The target is a four helix bundle protein from Cytophagales.

Target sequence: MPNYSNLQEKAINFAIQIKDLNHLLKFKKEFVIADQIFRSSTSVGANIWEAKYSESRNDLIHKYAISLKEINETLFWLDLLFKSQVISLEQYQILFEKGEEILKILITIIKKLKGI

Starting binder sequence: MKDKKRDYSREEFEDLRRKYLDFLLENGLDISYRELVERFMEKYGLSDDDFFSFQEEFFNDPI

Here is the predicted structure of the unmutated complex.
């Protein structure tokens, strides 16, 4: 059985760190990316939370697949911010590591649910 | 250097999205995200601009 509490907590803490990053992004007038990365990072946890109320294995897989898409989007924005020199290597490494951890947990869960 | 960007139809984006998600499931535990993206781009012949356009469209579409 998936560990909803640990993954959910990781997703919430990650979203909080992205919220803190948004102060820097808005100061640098990166308003579009700031909104996009905050939306994607918070959606990760929202869909993990919704998975708790799934009615079937297929519905559960679907909810986690949505979270997987959203964490992938968040990692894409982080990579873009680093490659465009908006954030430092240190900020990038800390956030990217945490996001990648969530990505791998979701992959593990989805693969177990699909029997692959 | 010449830009390799190509126009993608809606159907092509949705197909590529499915392939990308499958690629994440197949390979994402074994390699870093950066290496995974590079391998995906190589497999489907995507330039950096193609991938950026794909991801931008991918994020704006609902699942």
């Amino acid at each position: 059985m998936p560990n909803y509490s640990n993954l959910q907590e990781k997703a919430i803490n990650f979203a909080i760190q992205i919220k803190d990053l948004n102060h820097l992004l808005k100061f640098k007038k990166e308003f579009v990316i700031a909104d996009q990365i905050f939306r994607s990072s918070t959606s990760v946890g929202a869909n993990i939370w919704e998975a708790k109320y799934s009615e079937s294995r297929n519905d559960l897989i679907h909810k986690y697949a949505i979270s997987l898409k959203e964490i992938n989007e968040t990692l894409f924005w982080l990579d873009l911010l680093f490659k465009s020199q908006v954030i430092s290597l240190e900020q990038y490494q800390i956030l990217f590591e945490k996001g990648e951890e969530i990505l791998k947990i979701l992959i593990t869960i989805i693969k177990k649910l699909k029997g692959i | 250097m010449k830009d390799k960007k190509r126009d993608y139809s809606r159907e092509e984006f949705e197909d590529l999205r499915r392939k990308y998600l499958d690629f994440l499931l197949e390979n994402g535990l074994d390699i870093s995200y950066r290496e995974l993206v590079e391998r995906f781009m190589e497999k489907y012949g995507l330039s950096d601009d193609d991938f950026f356009s794909f991801q931008e469209e991918f994020f704006n579409d609902p699942i």

All structures and binding outcomes here are computer predictions, not measurements.

## Round 1: Y20E and R34Q

Binder Y20, in helix 1, rests against target N72 and hydrogen-bonds to it. Binder R34, in helix 2, forms a salt bridge with target D79 and a hydrogen bond with Y92. The double swap ranks worse than the start, which remains the incumbent. The model cannot place the variant reliably. Losing either the ring or the positive charge could be responsible.

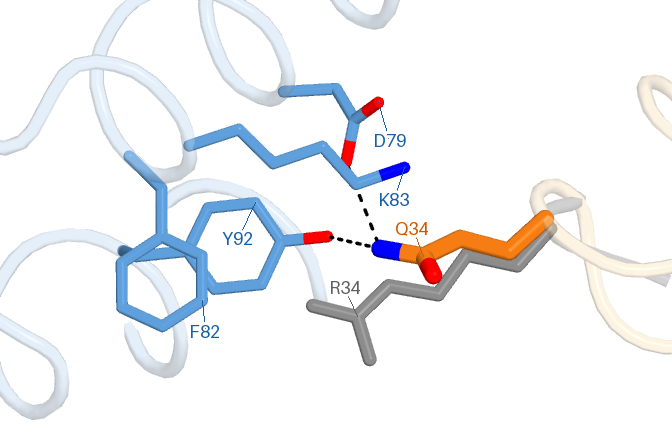
R34Q near target D79, F82, K83 and Y92, with the old side chain gray, the new one orange and target residues blue. Dashes in these pictures mark polar contacts in a single prediction; some don't hold up in repeat predictions, and the text doesn't count them.

## Round 2: L25K

Binder L25, in helix 1, lies against target L68, I107, I110 and K114. Lysine is predicted to weaken binding greatly and is dropped. No dependable structure emerges, but a positive charge probably suits neither the hydrophobic patch nor the neighboring lysine.

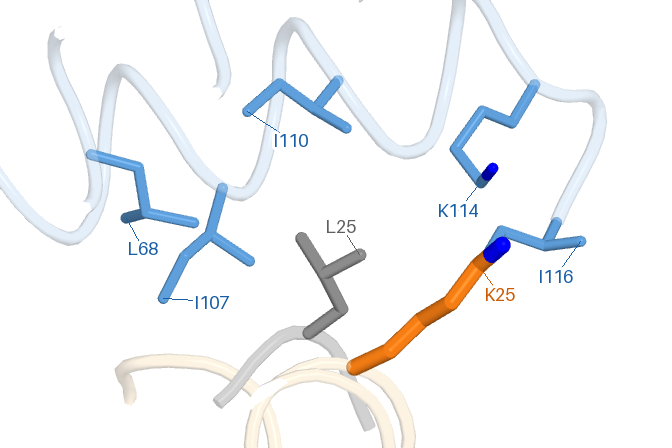
L25K, overlaid on the incumbent's pose, near target L68, I107, I110 and K114.

## Round 3: R34K

This swap keeps the charge of the binder arginine that engages target D79 and Y92. It ranks about level and is not adopted. Lysine retains the hydrogen bond to Y92 and adds packing against target F96, but lacks the salt bridge, which therefore seems dispensable.

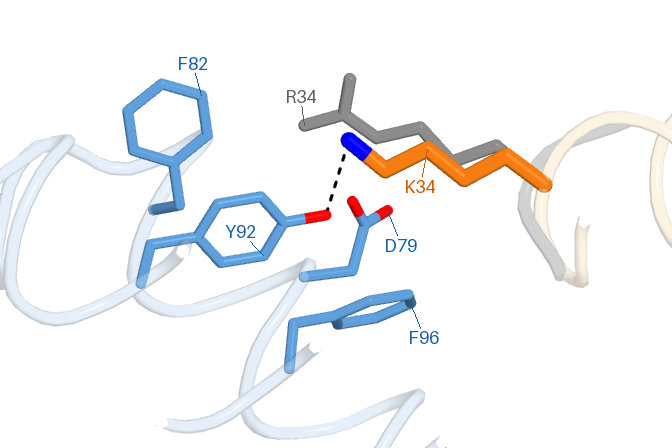
R34K among target D79, F82, Y92 and F96.

## Round 4: L25G and F58L

Binder L25 covers the patch around target I107 and I110, while F58, in helix 3, leans on target K69. The pair underperforms badly in silico and is discarded, with no trustworthy bound arrangement. Glycine removes the side chain and may loosen helix 1, though the lost ring at 58 could also matter.

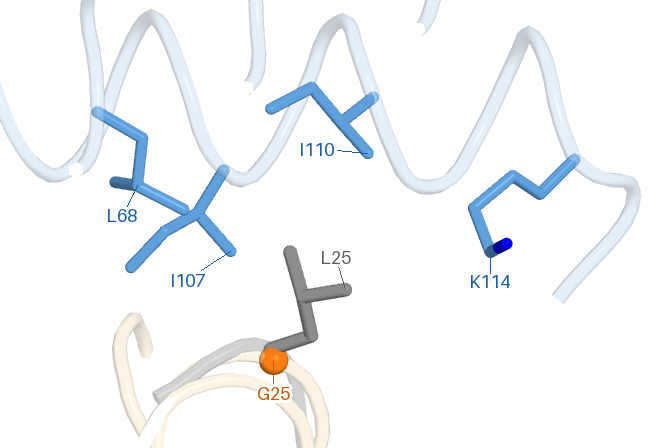
L25G, overlaid on the incumbent's pose, beside target L68, I107, I110 and K114.

## Round 5: I63V

The binder's terminal residue, I63, only grazes target I66 and K69. Valine leaves predicted binding essentially unchanged, so the incumbent stays. It settles against target H62 and I66, but such packing at a chain end probably contributes little.

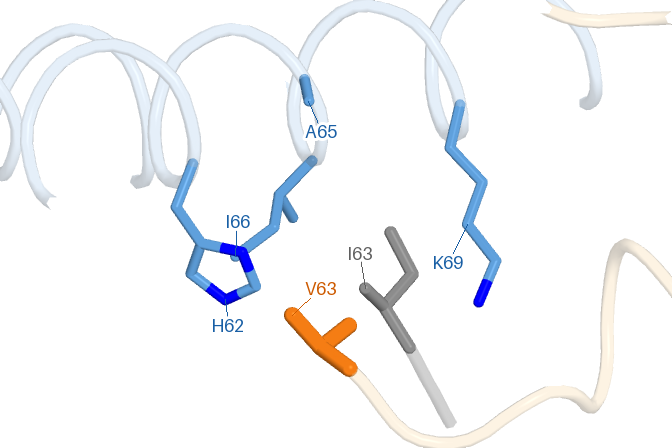
I63V with target H62, A65, I66 and K69.

## Round 6: D61N

Binder D61 sits in the terminal loop without a lasting target contact. Its neutral counterpart, asparagine, ranks worse and is set aside. N61 brushes target K69, and binder Y33 gains a hydrogen bond and packing with target N72. These contacts do not explain the decline.

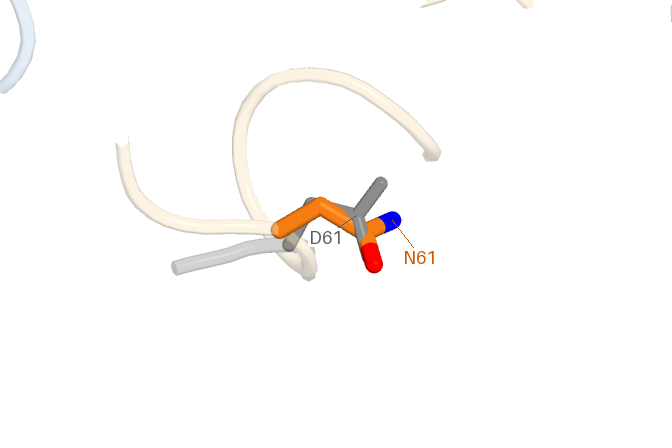
D61N, with no target residue near enough to draw.

## Round 7: F59T

Binder F59, in helix 3, spreads over target E73, F76 and W77. Threonine performs about equally in silico and is not carried forward. It gives up the aromatic neighbors but hydrogen-bonds to E73, while binder Y33 gains hydrogen bonding to target N72. The polar gains may offset the lost packing.

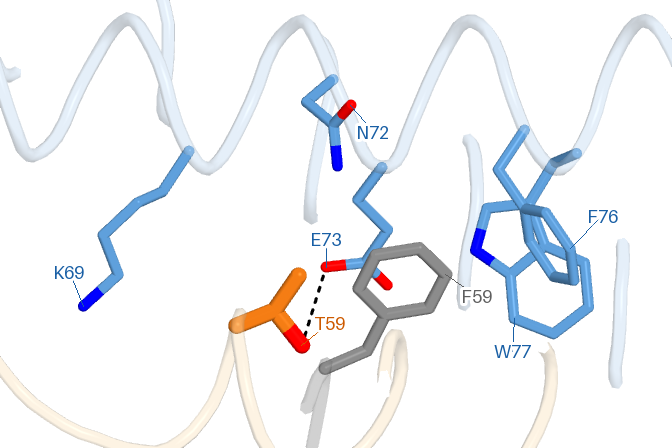
F59T facing target K69, N72, E73, F76 and W77.

## Round 8: Y33W

Binder Y33, in helix 2, nestles against target L75 and F96 and makes a backbone hydrogen bond to E100. Tryptophan is predicted to strengthen binding, and this variant becomes the incumbent. W33 keeps those contacts, reaches target F76, D79 and L103, and hydrogen-bonds to N72. The larger indole likely fills this mostly hydrophobic site more completely, while its NH can serve a polar partner.

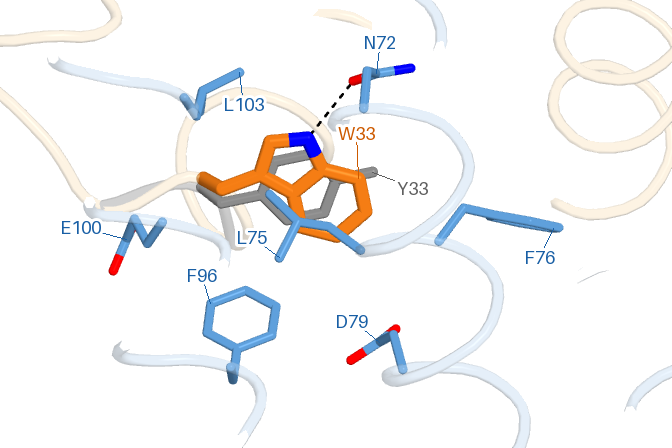
Y33W amid target N72, L75, F76, D79, F96, E100 and L103.

## Round 9: F52E and Q55E

Binder F52 and Q55, in helix 3, both touch target F76, and Q55 also hydrogen-bonds to target N72. With both turned to glutamate, the design is expected to be a much weaker binder and is rejected. Its placement is uncertain. Burying charges against an aromatic ring, near target E73, is plausibly costly, but neither swap can be blamed alone.

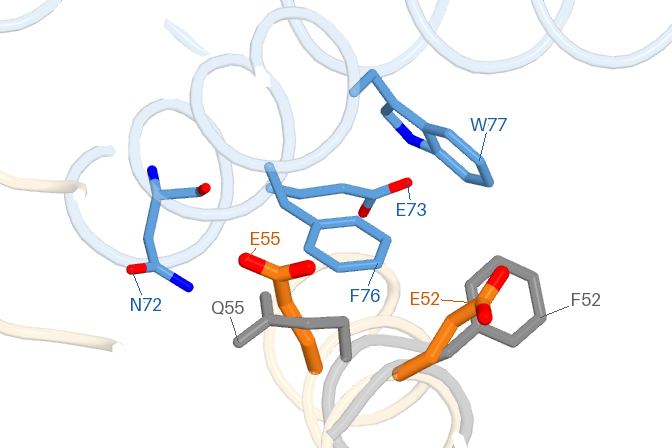
F52E and Q55E, overlaid on the incumbent's pose, near target N72, E73, F76 and W77.

## Round 10: L24M

Binder L24, in helix 1, makes only glancing contact with target L68, N72 and I107. Methionine ranks on a par with it, and leucine stays. The flexible chain lies more fully against L68 and N72, and binder I31 gains a backbone hydrogen bond to target K104. These additions apparently bring little net benefit.

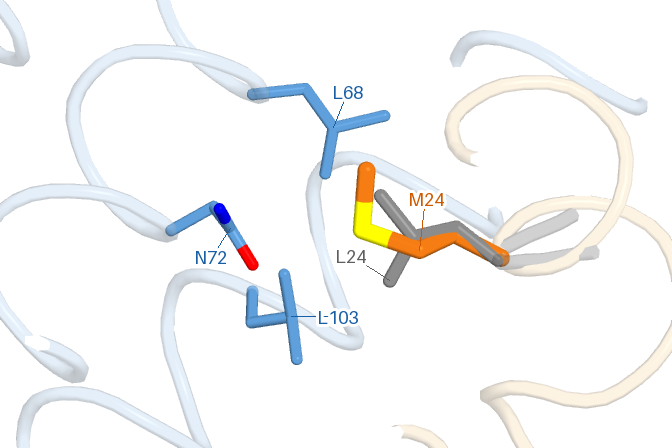
L24M beside target L68, N72 and L103.

## Round 11: L24F and L29Q

Both swaps fall in binder helix 1, where L24 skims the target and L29 presses against target K104 and I107. The variant ranks far worse and is dropped. F24 meets target N72 and L103, while Q29 keeps I107 and hydrogen-bonds to target T108 and K111. The contacts alone do not account for the fall. The ring may crowd the interface, or glutamine's bonds may not repay the cost of shedding water.

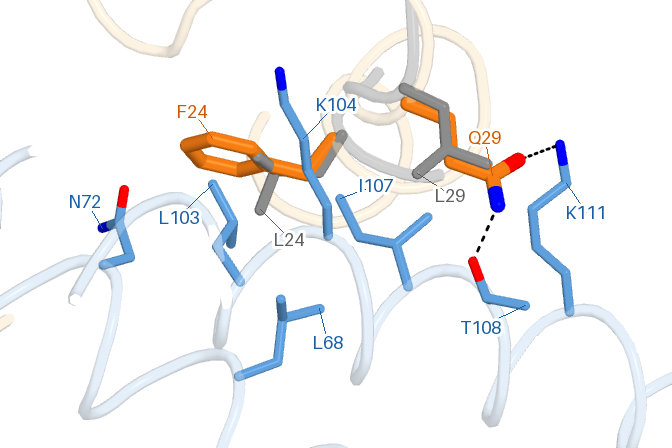
L24F and L29Q with target N72, L103, K104, I107, T108 and K111.

## Round 12: K2N and E56L

Neither binder K2, in the opening loop, nor E56, in helix 3, touches the target consistently. The pair outperforms the incumbent in silico, and both swaps are kept. L56 now lies against target W77, binder I63 picks up target H62, and N2 still has no stable partner. Leucine covering the indole is the likeliest explanation, although neither swap is tested alone.

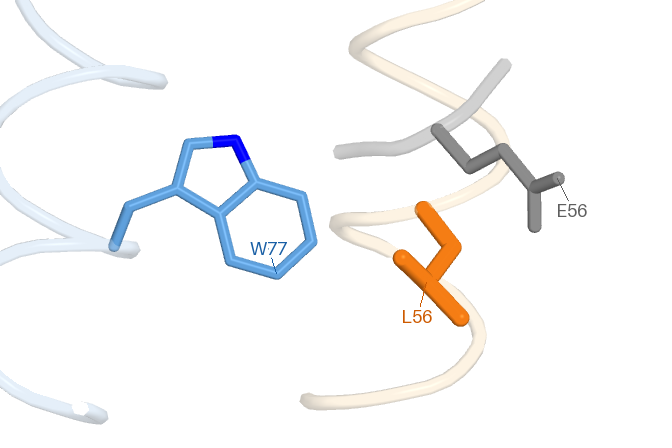
E56L next to target W77.

## Round 13: L25D

In the incumbent, binder L25 contacts target I107, I110, K111 and K114, with a backbone hydrogen bond to K111. Aspartate makes binding far less likely, by the model, and is rejected. No reliable complex is predicted. Despite the nearby lysines, negative charge also fails here, suggesting that the site chiefly needs nonpolar contact.

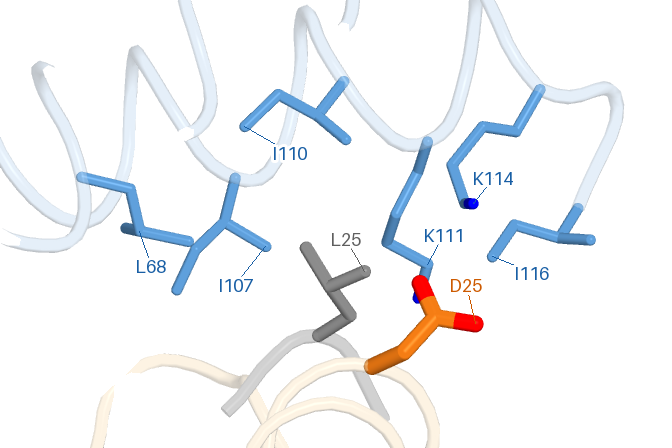
L25D, overlaid on the incumbent's pose, near target I107, I110, K111 and K114.

## Round 14: L25V

Valine shortens the same binder leucine, which spans the target patch from I107 to K114. The ranking is about unchanged, and the incumbent stands. V25 touches only target I110 and K111, so a smaller side chain appears sufficient if it stays hydrophobic.

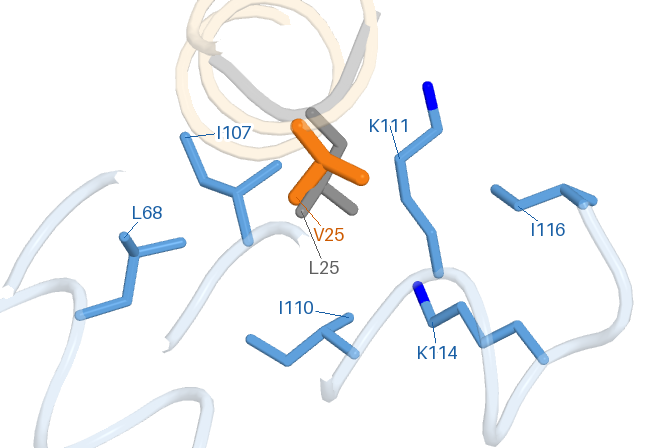
L25V among target I107, I110, K111 and K114.

## Round 15: L25T and F59Y

Each swap introduces a hydroxyl: at binder L25, over target I107 and I110, and at binder F59, over target E73, F76 and W77. Predicted binding weakens sharply, and neither is kept. Y59 retains the same partners, whereas T25 touches only target K111, and the binder's D61 and I63 lose their hold on the target. Polarity at 25 would fit the earlier rounds as a cause, since threonine is shaped like the tolerated valine, but tyrosine may contribute.

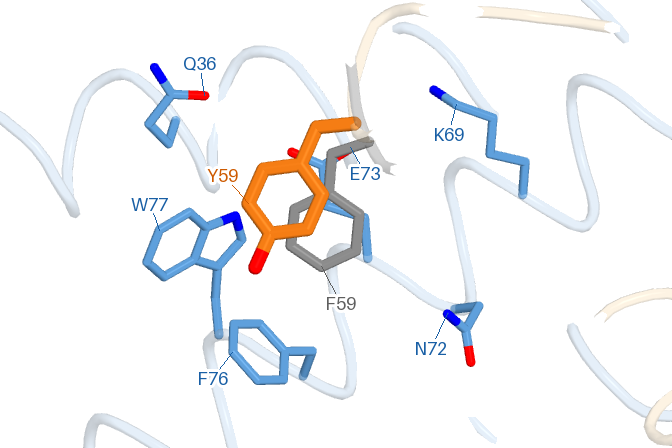
F59Y near target K69, N72, E73, F76 and W77.

## Round 16: L29A

Binder L29 rests on target K104 and I107, and alanine trims it to a methyl group. The variant ranks better and becomes the incumbent. A29 scarcely reaches either residue, and binder L25 loses contact with target K114, so the contacts offer no explanation. Alanine may stabilize helix 1 or let it seat more easily.

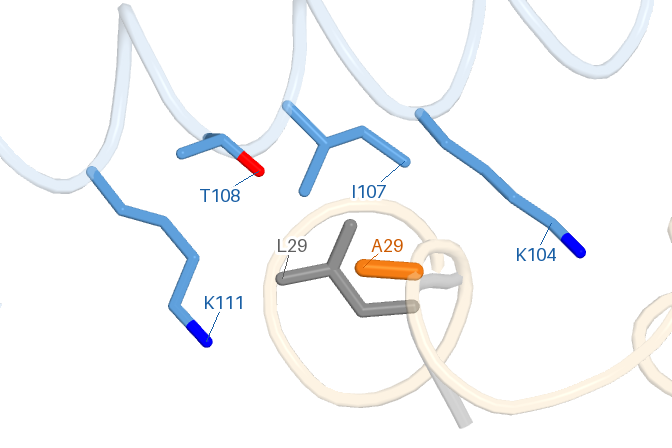
L29A beside target K104, I107, T108 and K111.

## What the target wants

The best design carries K2N, L29A, Y33W and E56L. It ranks far better than the start, and its interface is predicted with confidence.

Final binder sequence: MNDKKRDYSREEFEDLRRKYLDFLLENGADISWRELVERFMEKYGLSDDDFFSFQLEFFNDPI

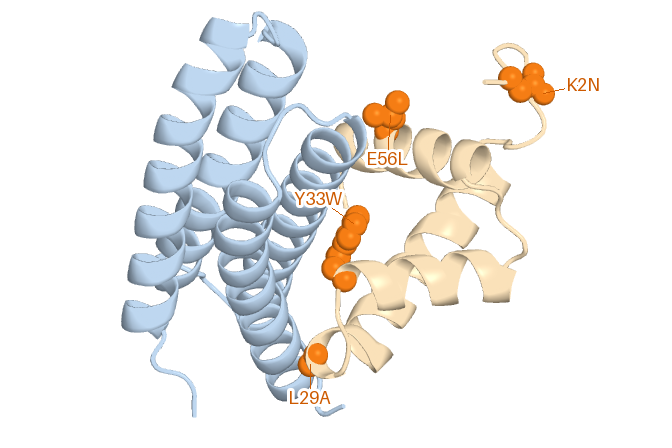
The whole final complex, with the target pale blue, the binder pale orange and side chains that differ from the start as orange spheres.

The predictions favor a large aromatic at binder position 33, where tryptophan covers target L75, F76 and F96 and hydrogen-bonds to N72. Binder Y20 and Q55 bond to that same asparagine. At binder 25 they favor leucine or valine against target I110 and K111, and at 29, alanine over leucine. Arginine and lysine serve about equally at binder 34.

Along helix 3, the favored design presents a largely nonpolar face: binder F52, L56 and F59 cover target F76 and W77, while binder F58 meets target K69. Threonine is tolerated at binder 59, as are methionine at 24 and valine at 63.

The clearest thing to avoid, by the model, is charge of either sign at binder 25, and D61N is also disfavored. Glycine or threonine at 25, glutamate at 20, 52 or 55, phenylalanine at 24 and glutamine at 29 or 34 are suspect, but appear only in paired swaps.